The binder covered a surface of ureidoglycolate lyase from Paracoccaceae made mostly of loops, where the two ends of the target's chain come together. Leucines and prolines gave it a greasy middle, with charged residues around the edge. The binder was a 63-residue helical minibinder. All structures and outcomes here were computed, and none was measured in an experiment.

Target sequence: MLLKPEPLLPESFAPFGTLIETEDAERCSLGDGHATLYHRLARIDPGEGASAIVSIIRARRWPNRMLERLERHPKSTRTLIPMTTEDWVLVVAHGERPKAEDCRLFHAFGDQGVQYDPGIWHHPLLILTQSQEFLLIERDGAPCEGLEEITLDPPASLPWP

Starting binder: MLKELLEKAKSIEEFEFYFMKAFSSFTKELNSSGGPLTREERAEYFQEGFEILEAIFEELQEQ

The predicted pose of the binder on its target:
Amino acid sequence: MLLKPEPLLPESFAPFGTLIETEDAERCSLGDGHATLYHRLARIDPGEGASAIVSIIRARRWPNRMLERLERHPKSTRTLIPMTTEDWVLVVAHGERPKAEDCRLFHAFGDQGVQYDPGIWHHPLLILTQSQEFLLIERDGAPCEGLEEITLDPPASLPWP
Amino acid sequence: MLKELLEKAKSIEEFEFYFMKAFSSFTKELNSSGGPLTREERAEYFQEGFEILEAIFEELQEQ
Repeated sequence: MLLKPEPLLPESFAPFGTLIETEDAERCSLGDGHATLYHRLARIDPGEGASAIVSIIRARRWPNRMLERLERHPKSTRTLIPMTTEDWVLVVAHGERPKAEDCRLFHAFGDQGVQYDPGIWHHPLLILTQSQEFLLIERDGAPCEGLEEITLDPPASLPWP
Repeated sequence: MLKELLEKAKSIEEFEFYFMKAFSSFTKELNSSGGPLTREERAEYFQEGFEILEAIFEELQEQ
């Protein structure tokens, strides 16, 4: 099943999480008008027993047209914010045992980040360029600790050459 | 940009990918020359552009 791109909008993304962007945000003027605070874009929830940490992901373009696996973090939010201006792509699914037809593919603008709600299935990271960096806010712990994976069988198809 | 997209793509998968890459460049150009687009304006351009170009691409594949 070939996934079709949709533009990333708060209403369509609401089942999966929150957009990190300045549009419609609560605003506060700082420094006598020299800066604007876009306040409370999301609330970080690392879950019980851990703190939130900041990481950077340096991604390379995904080489495979077949989407075979999704991952989720059942106890915590996961926040991804591009550190560059290029648009990017994300795949998400809701439910306990998603299938290819449950996957949604979003085209994210370069000024949009996202936060996945706890337990939302997603592909790790998709980009349109060869390389792109992202700020990640996640639960502290050993790498991949508490990560869940599911196999899509049959797999979905990414809109990739 | 439009002509190049339609000539370069050899399958629907390639069309979708090239459309997304072209859209990224297109919105950067509009923001530079005409002021920033809203989230809704960019989404509208995306949806309308995708639908129109996909229909043209499919017609060309039938020839």

The binder presented its second and third helices. The second ran from the target's Leu2 and Pro161 across Leu128 toward Asp87, while the third followed target residues Lys4 to Pro10 and reached the acidic Glu21, Glu23 and Asp24. Each design was made from, and compared with, the best so far, which I call the baseline.

## Design 1: S24V/T38S

Following S24V/T38S, predicted binding was essentially unaltered, and the baseline stood. The binder's Ser24 had hydrogen-bonded to the backbone of target Asp87. Valine, having no hydroxyl, lost that bond but still rested against the residue. Binder Thr38, in a loop, had only grazed target Glu23, and serine made no lasting contact. The hydrogen bond seemed dispensable, at least in this pairing.

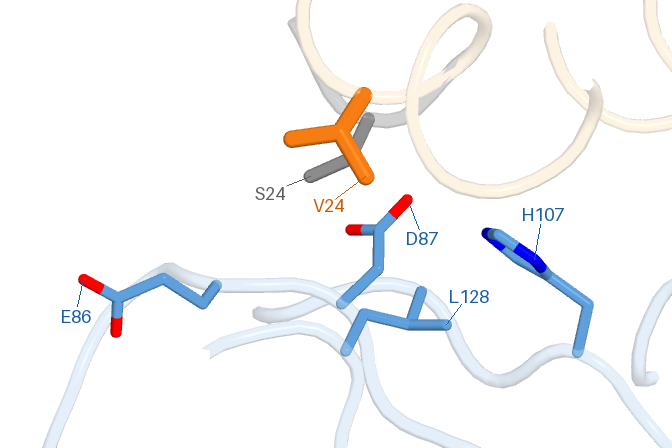
S24V near target Glu86, Asp87, His107 and Leu128, with the old side chain gray, the new one orange and the target's residues blue. In every panel, a dashed line is a polar contact in that particular model; the text follows the consensus of the predictions, so the two can differ.

## Design 2: F17D/K21I/F23A/R42V

Under F17D/K21I/F23A/R42V, modelled binding was far worse. The binder's Phe17 had nestled among target Arg61, Leu128, Trp160 and Pro161, and Lys21 had hydrogen-bonded to the Leu128 backbone. Binder Phe23 and Arg42 had both leaned on target Phe109, the arginine also pairing with Asp111. The variant could not be placed reliably, and with so much removed at once I couldn't blame one edit.

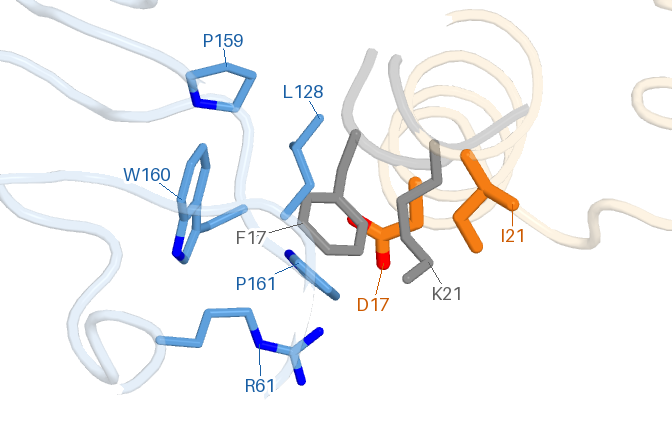
F17D and K21I laid onto the earlier pose, with target Arg61, Leu128 and Pro159 to Pro161.

## Design 3: R42I/Q47E/F50M/E54R

R42I/Q47E/F50M/E54R was computed to bind much more weakly, with no dependable pose. Isoleucine could not reproduce the salt bridge from binder Arg42 to target Asp111, and E54R put a positive charge where glutamate had paired with target Lys4. The other two edits changed the side chains covering target Pro7 and Pro5. Losing two ion pairs was a plausible cause, though neither loss was isolated.

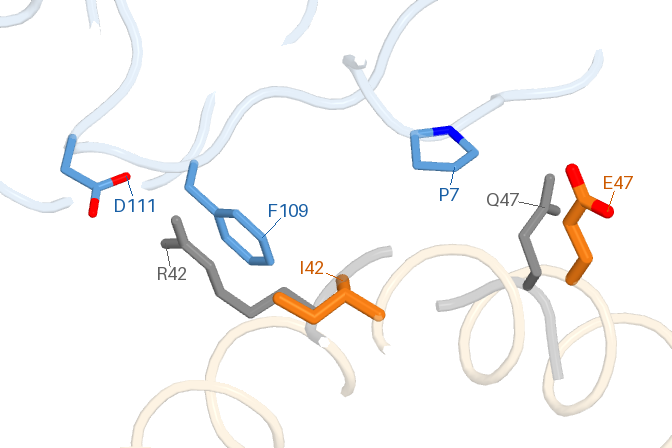
R42I and Q47E with target Pro7, Phe109 and Asp111.

## Design 4: R42Y

I'd call R42Y a heavy loser for predicted binding. This edit alone left the binder without a trustworthy pose. Tyrosine might in principle have stacked on target Phe109, but it had no positive charge to offer Asp111. I inferred that the site suited arginine's combination of a long stem to lie along the ring and a charged tip to meet the carboxylate.

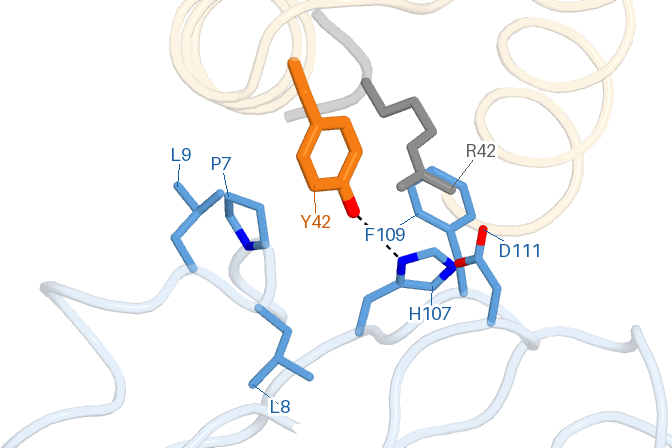
R42Y with target Pro7 to Leu9, His107, Phe109 and Asp111.

## Design 5: E16V/M20V/F46I/E54Q

Following E16V/M20V/F46I/E54Q, predicted binding was sharply reduced and the pose became uncertain. The binder's Met20 had reached into a hollow lined by target Pro5, Val89, His107, Leu128 and Pro159, flanked by binder Glu16 and Phe46. Short, beta-branched replacements probably left gaps there, and valine is also a poor helix former. Glutamine at binder position 54 removed the charge facing target Lys4.

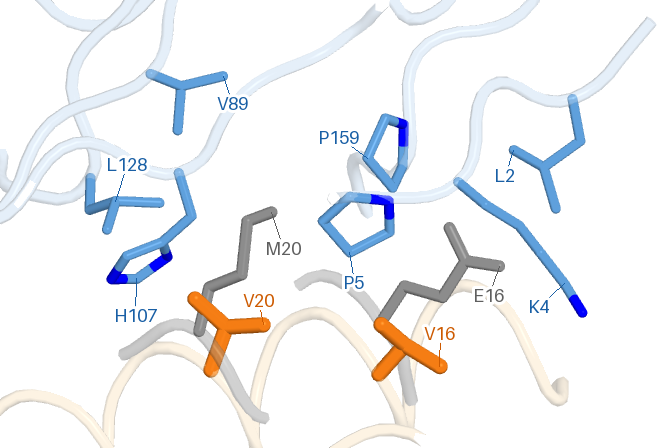
M20V and E16V laid onto the earlier pose, with target Leu2, Lys4, Pro5, Val89, His107, Leu128 and Pro159.

## Design 6: F17R/K28W

With F17R/K28W, modelled binding was far worse. Arginine in place of the binder's Phe17 would have brought a charge into a largely nonpolar site, close to the like-charged target Arg61. Tryptophan added bulk where binder Lys28 had touched target Thr85. I suspected the lost phenylalanine, but no convincing complex emerged and the edits were not separated.

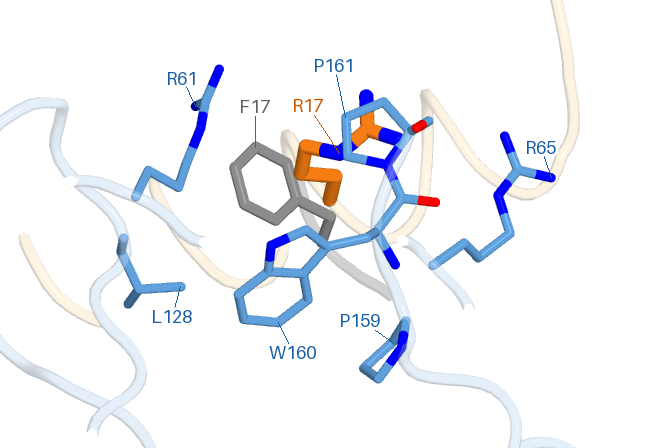
F17R laid onto the earlier pose, with target Arg61, Arg65, Leu128 and Pro159 to Pro161.

## Design 7: E14Y/F46D

The computed result for E14Y/F46D was much weaker binding, without a settled pose. The binder's Phe46 had covered target Pro5, Glu6, Pro7 and His107. Aromatic rings sit well against prolines, whereas aspartate is small, costly to bury and liable to be repelled by Glu6. That seemed the likelier problem, although replacing binder Glu14 beside target Pro161 may have contributed.

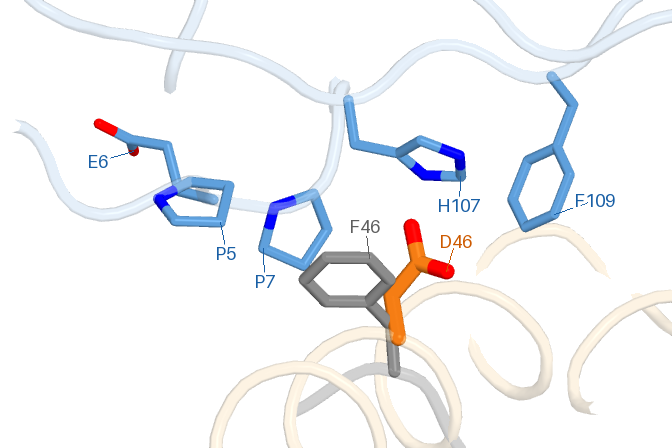
F46D with target Pro5, Glu6, Pro7, His107 and Phe109.

## Design 8: E13H/Y18M/R42F/E54Q

I'd count E13H/Y18M/R42F/E54Q as a large loss in predicted binding. The binder's Glu13 had touched target Leu2 and Arg65, and Tyr18 had merely brushed Pro161. The other edits removed the salt bridges to target Asp111 and Lys4. The pose was again unreliable, and given design 4, an aromatic ring at binder position 42 might have been enough to explain it.

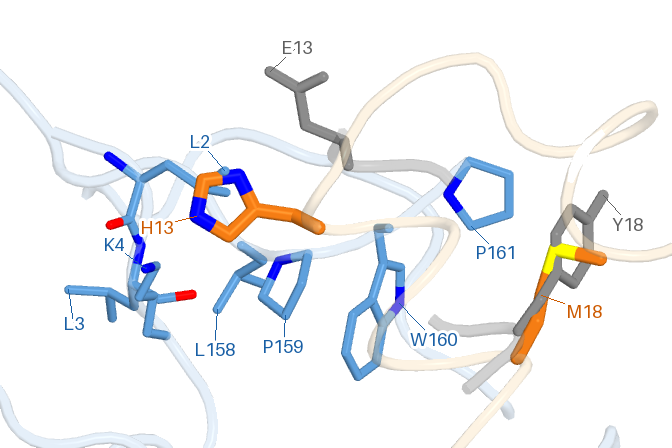
E13H and Y18M laid onto the earlier pose, with target Leu2 to Lys4 and Leu158 to Pro161.

## Design 9: A43S/F50N

Following A43S/F50N, predicted binding was reduced. The binder's Ala43 had fitted against target Pro7 and Leu9, and Phe50 had lain over Pro5. Both edits offered polar groups to hydrocarbon surfaces, which cannot replace hydrogen bonds to water. That may explain the loss, but the pose was too uncertain to check. The starting design remained the baseline.

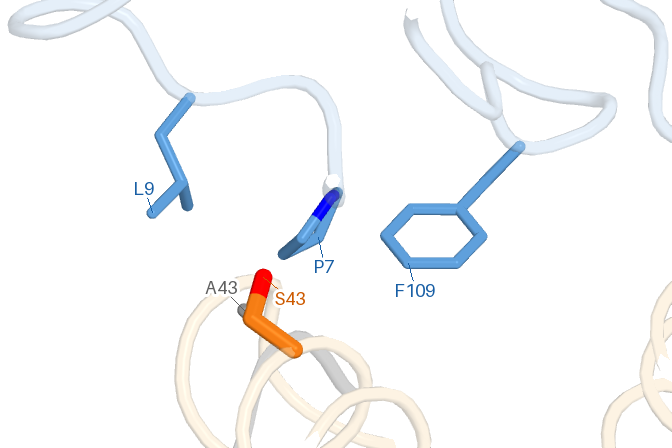
A43S with target Pro7, Leu9 and Phe109.

## Design 10: T38S/Q47K

Under T38S/Q47K, modelled binding was better, and this became the baseline. The binder's Lys47 lay against target Pro7 as glutamine had, Ser38 skimmed target Glu23, and binder Lys21 gained a contact with Leu128. Lysine can rest its methylenes on a proline while adding positive charge near an acidic region. T38S had also appeared in the neutral design 1, which hinted at Q47K without isolating it.

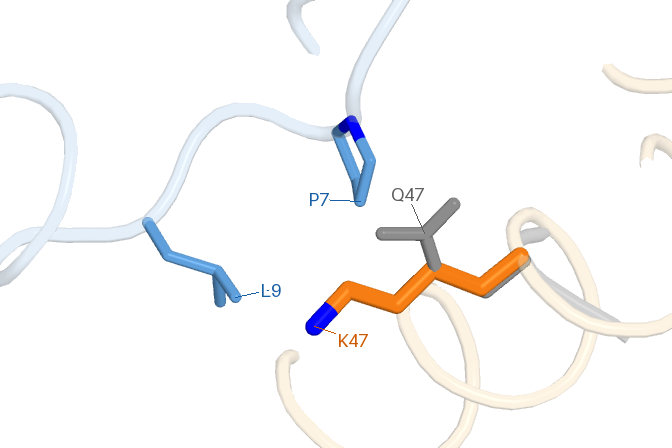
Q47K with target Pro7 and Leu9.

## Design 11: E13A

E13A was computed to bind more tightly and was carried forward. Alanine kept the glutamate's contact with target Leu2. Nearby, target Lys4 lost its contact with binder Glu16 and gained one with binder Phe50. A small, helix-friendly, nonpolar side chain plausibly suited the leucine better than a carboxylate, though the contacts alone did not explain the gain.

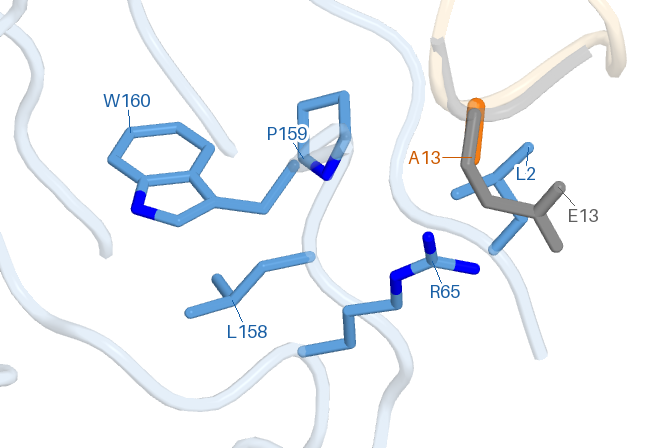
E13A with target Leu2, Arg65 and Leu158 to Trp160.

## Design 12: F17D/K21F

I'd call F17D/K21F a clear loser for predicted binding, by a wide margin. Phenylalanine at binder position 21 removed the positive charge near target Arg61, but also the hydrogen bond to the Leu128 backbone. A new ring one turn along did not appear to make up for losing binder Phe17, and no credible pose was found. Every design replacing Phe17 had fared badly, always alongside other edits.

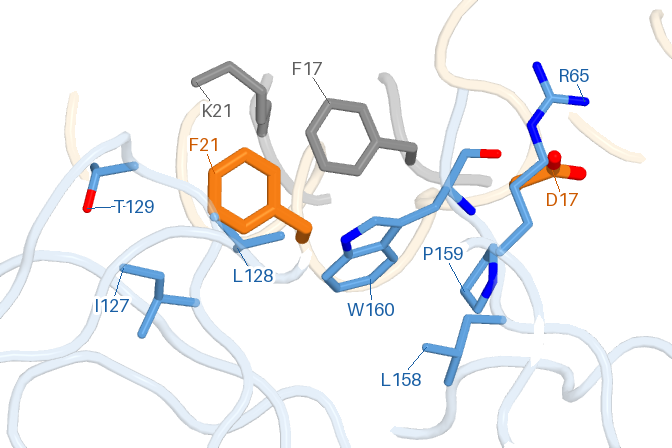
F17D and K21F laid onto the earlier pose, with target Arg65, Ile127 to Thr129 and Leu158 to Trp160.

## Design 13: E40R

Following E40R, predicted binding was reduced, so the baseline stood. The binder's Glu40 had sat close to the like-charged target Glu23 and Asp24. Arginine removed that apparent repulsion and formed a salt bridge with target Glu11, while binder Lys21 no longer approached target Arg61. These changes looked favorable, so the contacts did not account for the result. An exposed salt bridge need not pay for itself.

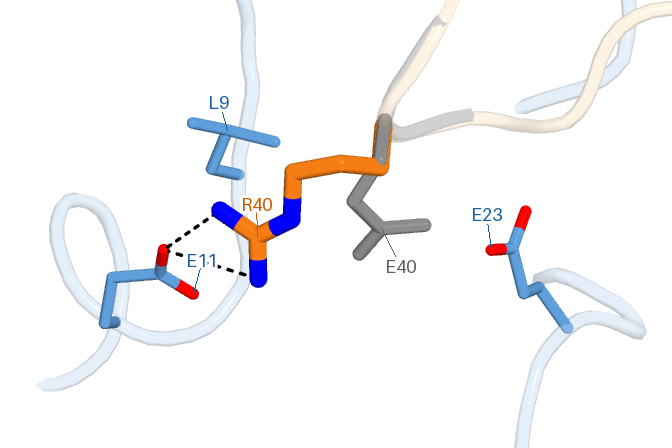
E40R with target Leu9, Glu11 and Glu23.

## Design 14: E16Y/E41D

With E16Y/E41D, modelled binding improved, and both edits entered the baseline. The binder's Tyr16 kept the glutamate's contacts with target Leu2, Pro5 and Pro159 and regained the one with Lys4. A broad ring seemed well matched to a leucine, two prolines and a lysine stem. Binder position 41 made no persistent contact before or after, so tyrosine was the likelier, though unproven, source of the gain.

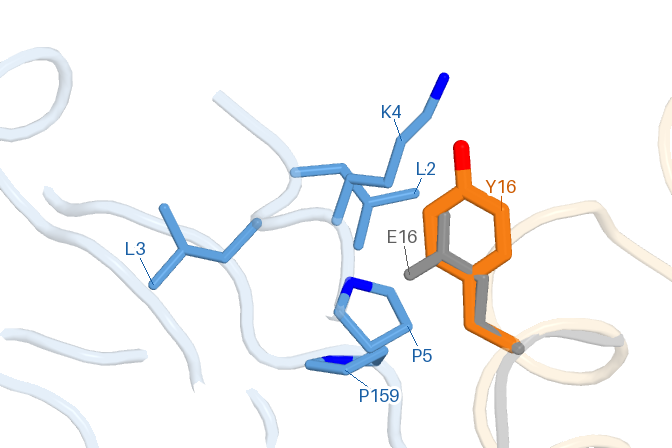
E16Y with target Leu2 to Pro5 and Pro159.

## Design 15: M20H/A43L

The calculation for M20H/A43L gave much weaker binding and no reliable placement. Histidine put a rigid, polar ring where the binder's flexible Met20 had filled the hollow by target Val89 and Leu128. Leucine demanded more room where binder Ala43 had met target Pro7 and Leu9. Either could have kept the helices from seating.

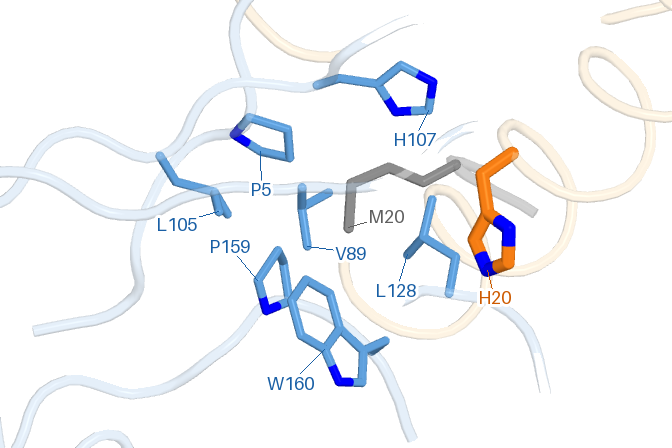
M20H with target Pro5, Val89, Leu105, His107, Leu128, Pro159 and Trp160.

## Design 16: A13P/S32A/E40D/F50L

I'd call A13P/S32A/E40D/F50L a winner for predicted binding, and all four edits joined the baseline. The binder's Pro13 kept the contact with target Leu2 and added Pro159, at the start of the second helix, where proline is readily accommodated. Binder Asp40 remained near target Glu23 but no longer Asp24. Binder Leu50 retained target Lys4 while giving up Pro5, and position 32 stayed off the interface. Extra nonpolar contact and less repulsion were both plausible contributors.

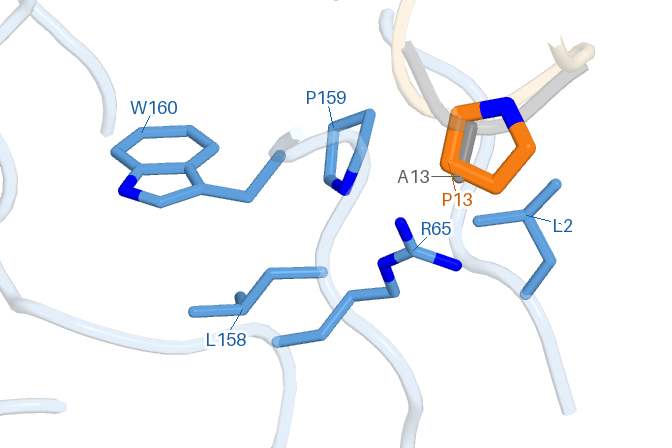
A13P with target Leu2, Arg65 and Leu158 to Trp160.

## Design 17: M20Y/L50Y

Following M20Y/L50Y, predicted binding fell steeply. The binder's Tyr20 touched target His107 and Leu128 but lost methionine's contacts with Pro5, Val89 and Pro159, while binder Tyr50 traded target Lys4 for Pro5. Binder Phe17 also lost its contact with target Leu128, and Lys21 its hydrogen bond there. It looked as though the ring at position 20 failed to enter the hollow and displaced its neighbors, though L50Y may have shared the blame.

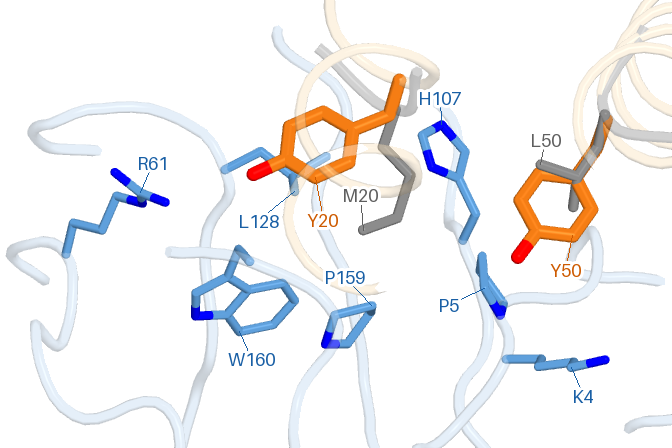
M20Y and L50Y with target Lys4, Pro5, Arg61, His107, Leu128, Pro159 and Trp160.

## Design 18: E14R/S24A/R39E/F46Y

Under E14R/S24A/R39E/F46Y, modelled binding was far worse. The binder's Arg39 had formed salt bridges with target Glu21 and Asp24, whereas glutamate, presumably repelled, made no stable contact. Binder Arg14 lost target Pro161, Ala24 left Asp87 and only grazed Pro7, Leu9 and Phe109, and Tyr46 moved from the patch around Pro5 to Leu9. Binder Pro13, Phe17 and Met20 shed contacts too, suggesting that the whole binder had shifted. The charge reversal at position 39 was my main suspect among the four.

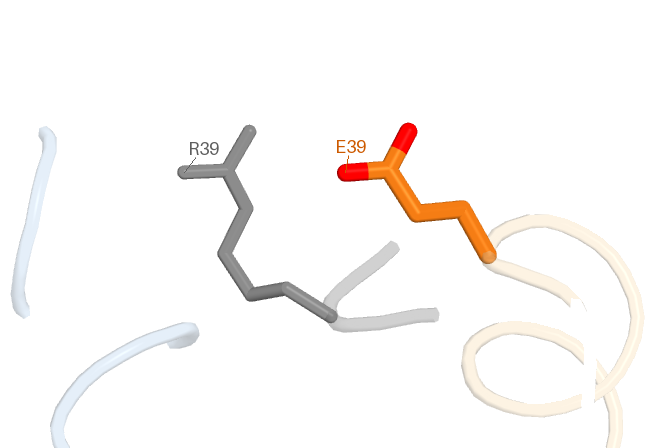
R39E, with the old binder laid onto the new pose and no target residue close enough to draw.

## The best design and what the target wants

Design 16 was the best overall, with a confidently modelled interface and far better predicted binding than the start. Its net edits were E13P/E16Y/S32A/T38S/E40D/E41D/Q47K/F50L.

Final binder: MLKELLEKAKSIPEFYFYFMKAFSSFTKELNASGGPLSRDDRAEYFKEGLEILEAIFEELQEQ

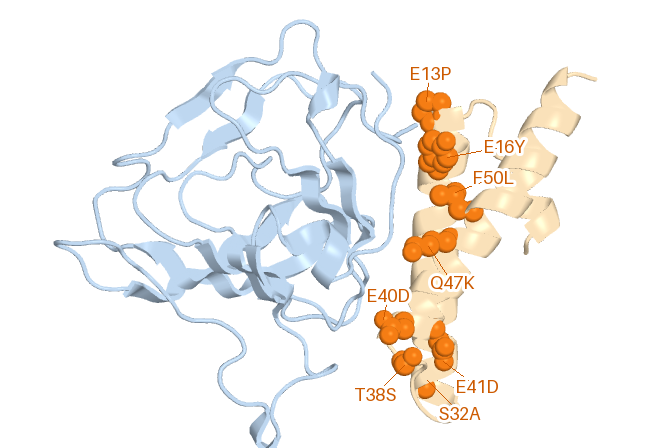
The final complex, with the target pale blue, the binder pale orange and side chains that differ from the start as orange spheres.

The predictions favored keeping a closely fitted nonpolar core in the binder: a flexible Met20 in the hollow by target Val89 and Leu128, an aromatic Phe17 against Trp160 and Pro161, Phe46 over Pro5 to Pro7, and a small Ala43 beside Leu9. Designs that changed these all lost ground, although none of the changes was tested alone.

Around that core, they favored specific charges. Binder Arg42, between target Phe109 and Asp111, had the most direct support. The best design also kept binder Arg39 facing target Glu21 and Asp24, and binder Glu54 facing target Lys4.

The predicted gains came at the margins, in designs with a small nonpolar residue at binder position 13, tyrosine at 16, lysine at 47 and leucine at 50. Only E13A was isolated as a gain. The predictions argued against putting charged or polar groups in the core, resizing positions 20 and 43, giving up the arginines at 39 and 42, and assuming, as with arginine at 40, that a new salt bridge must help.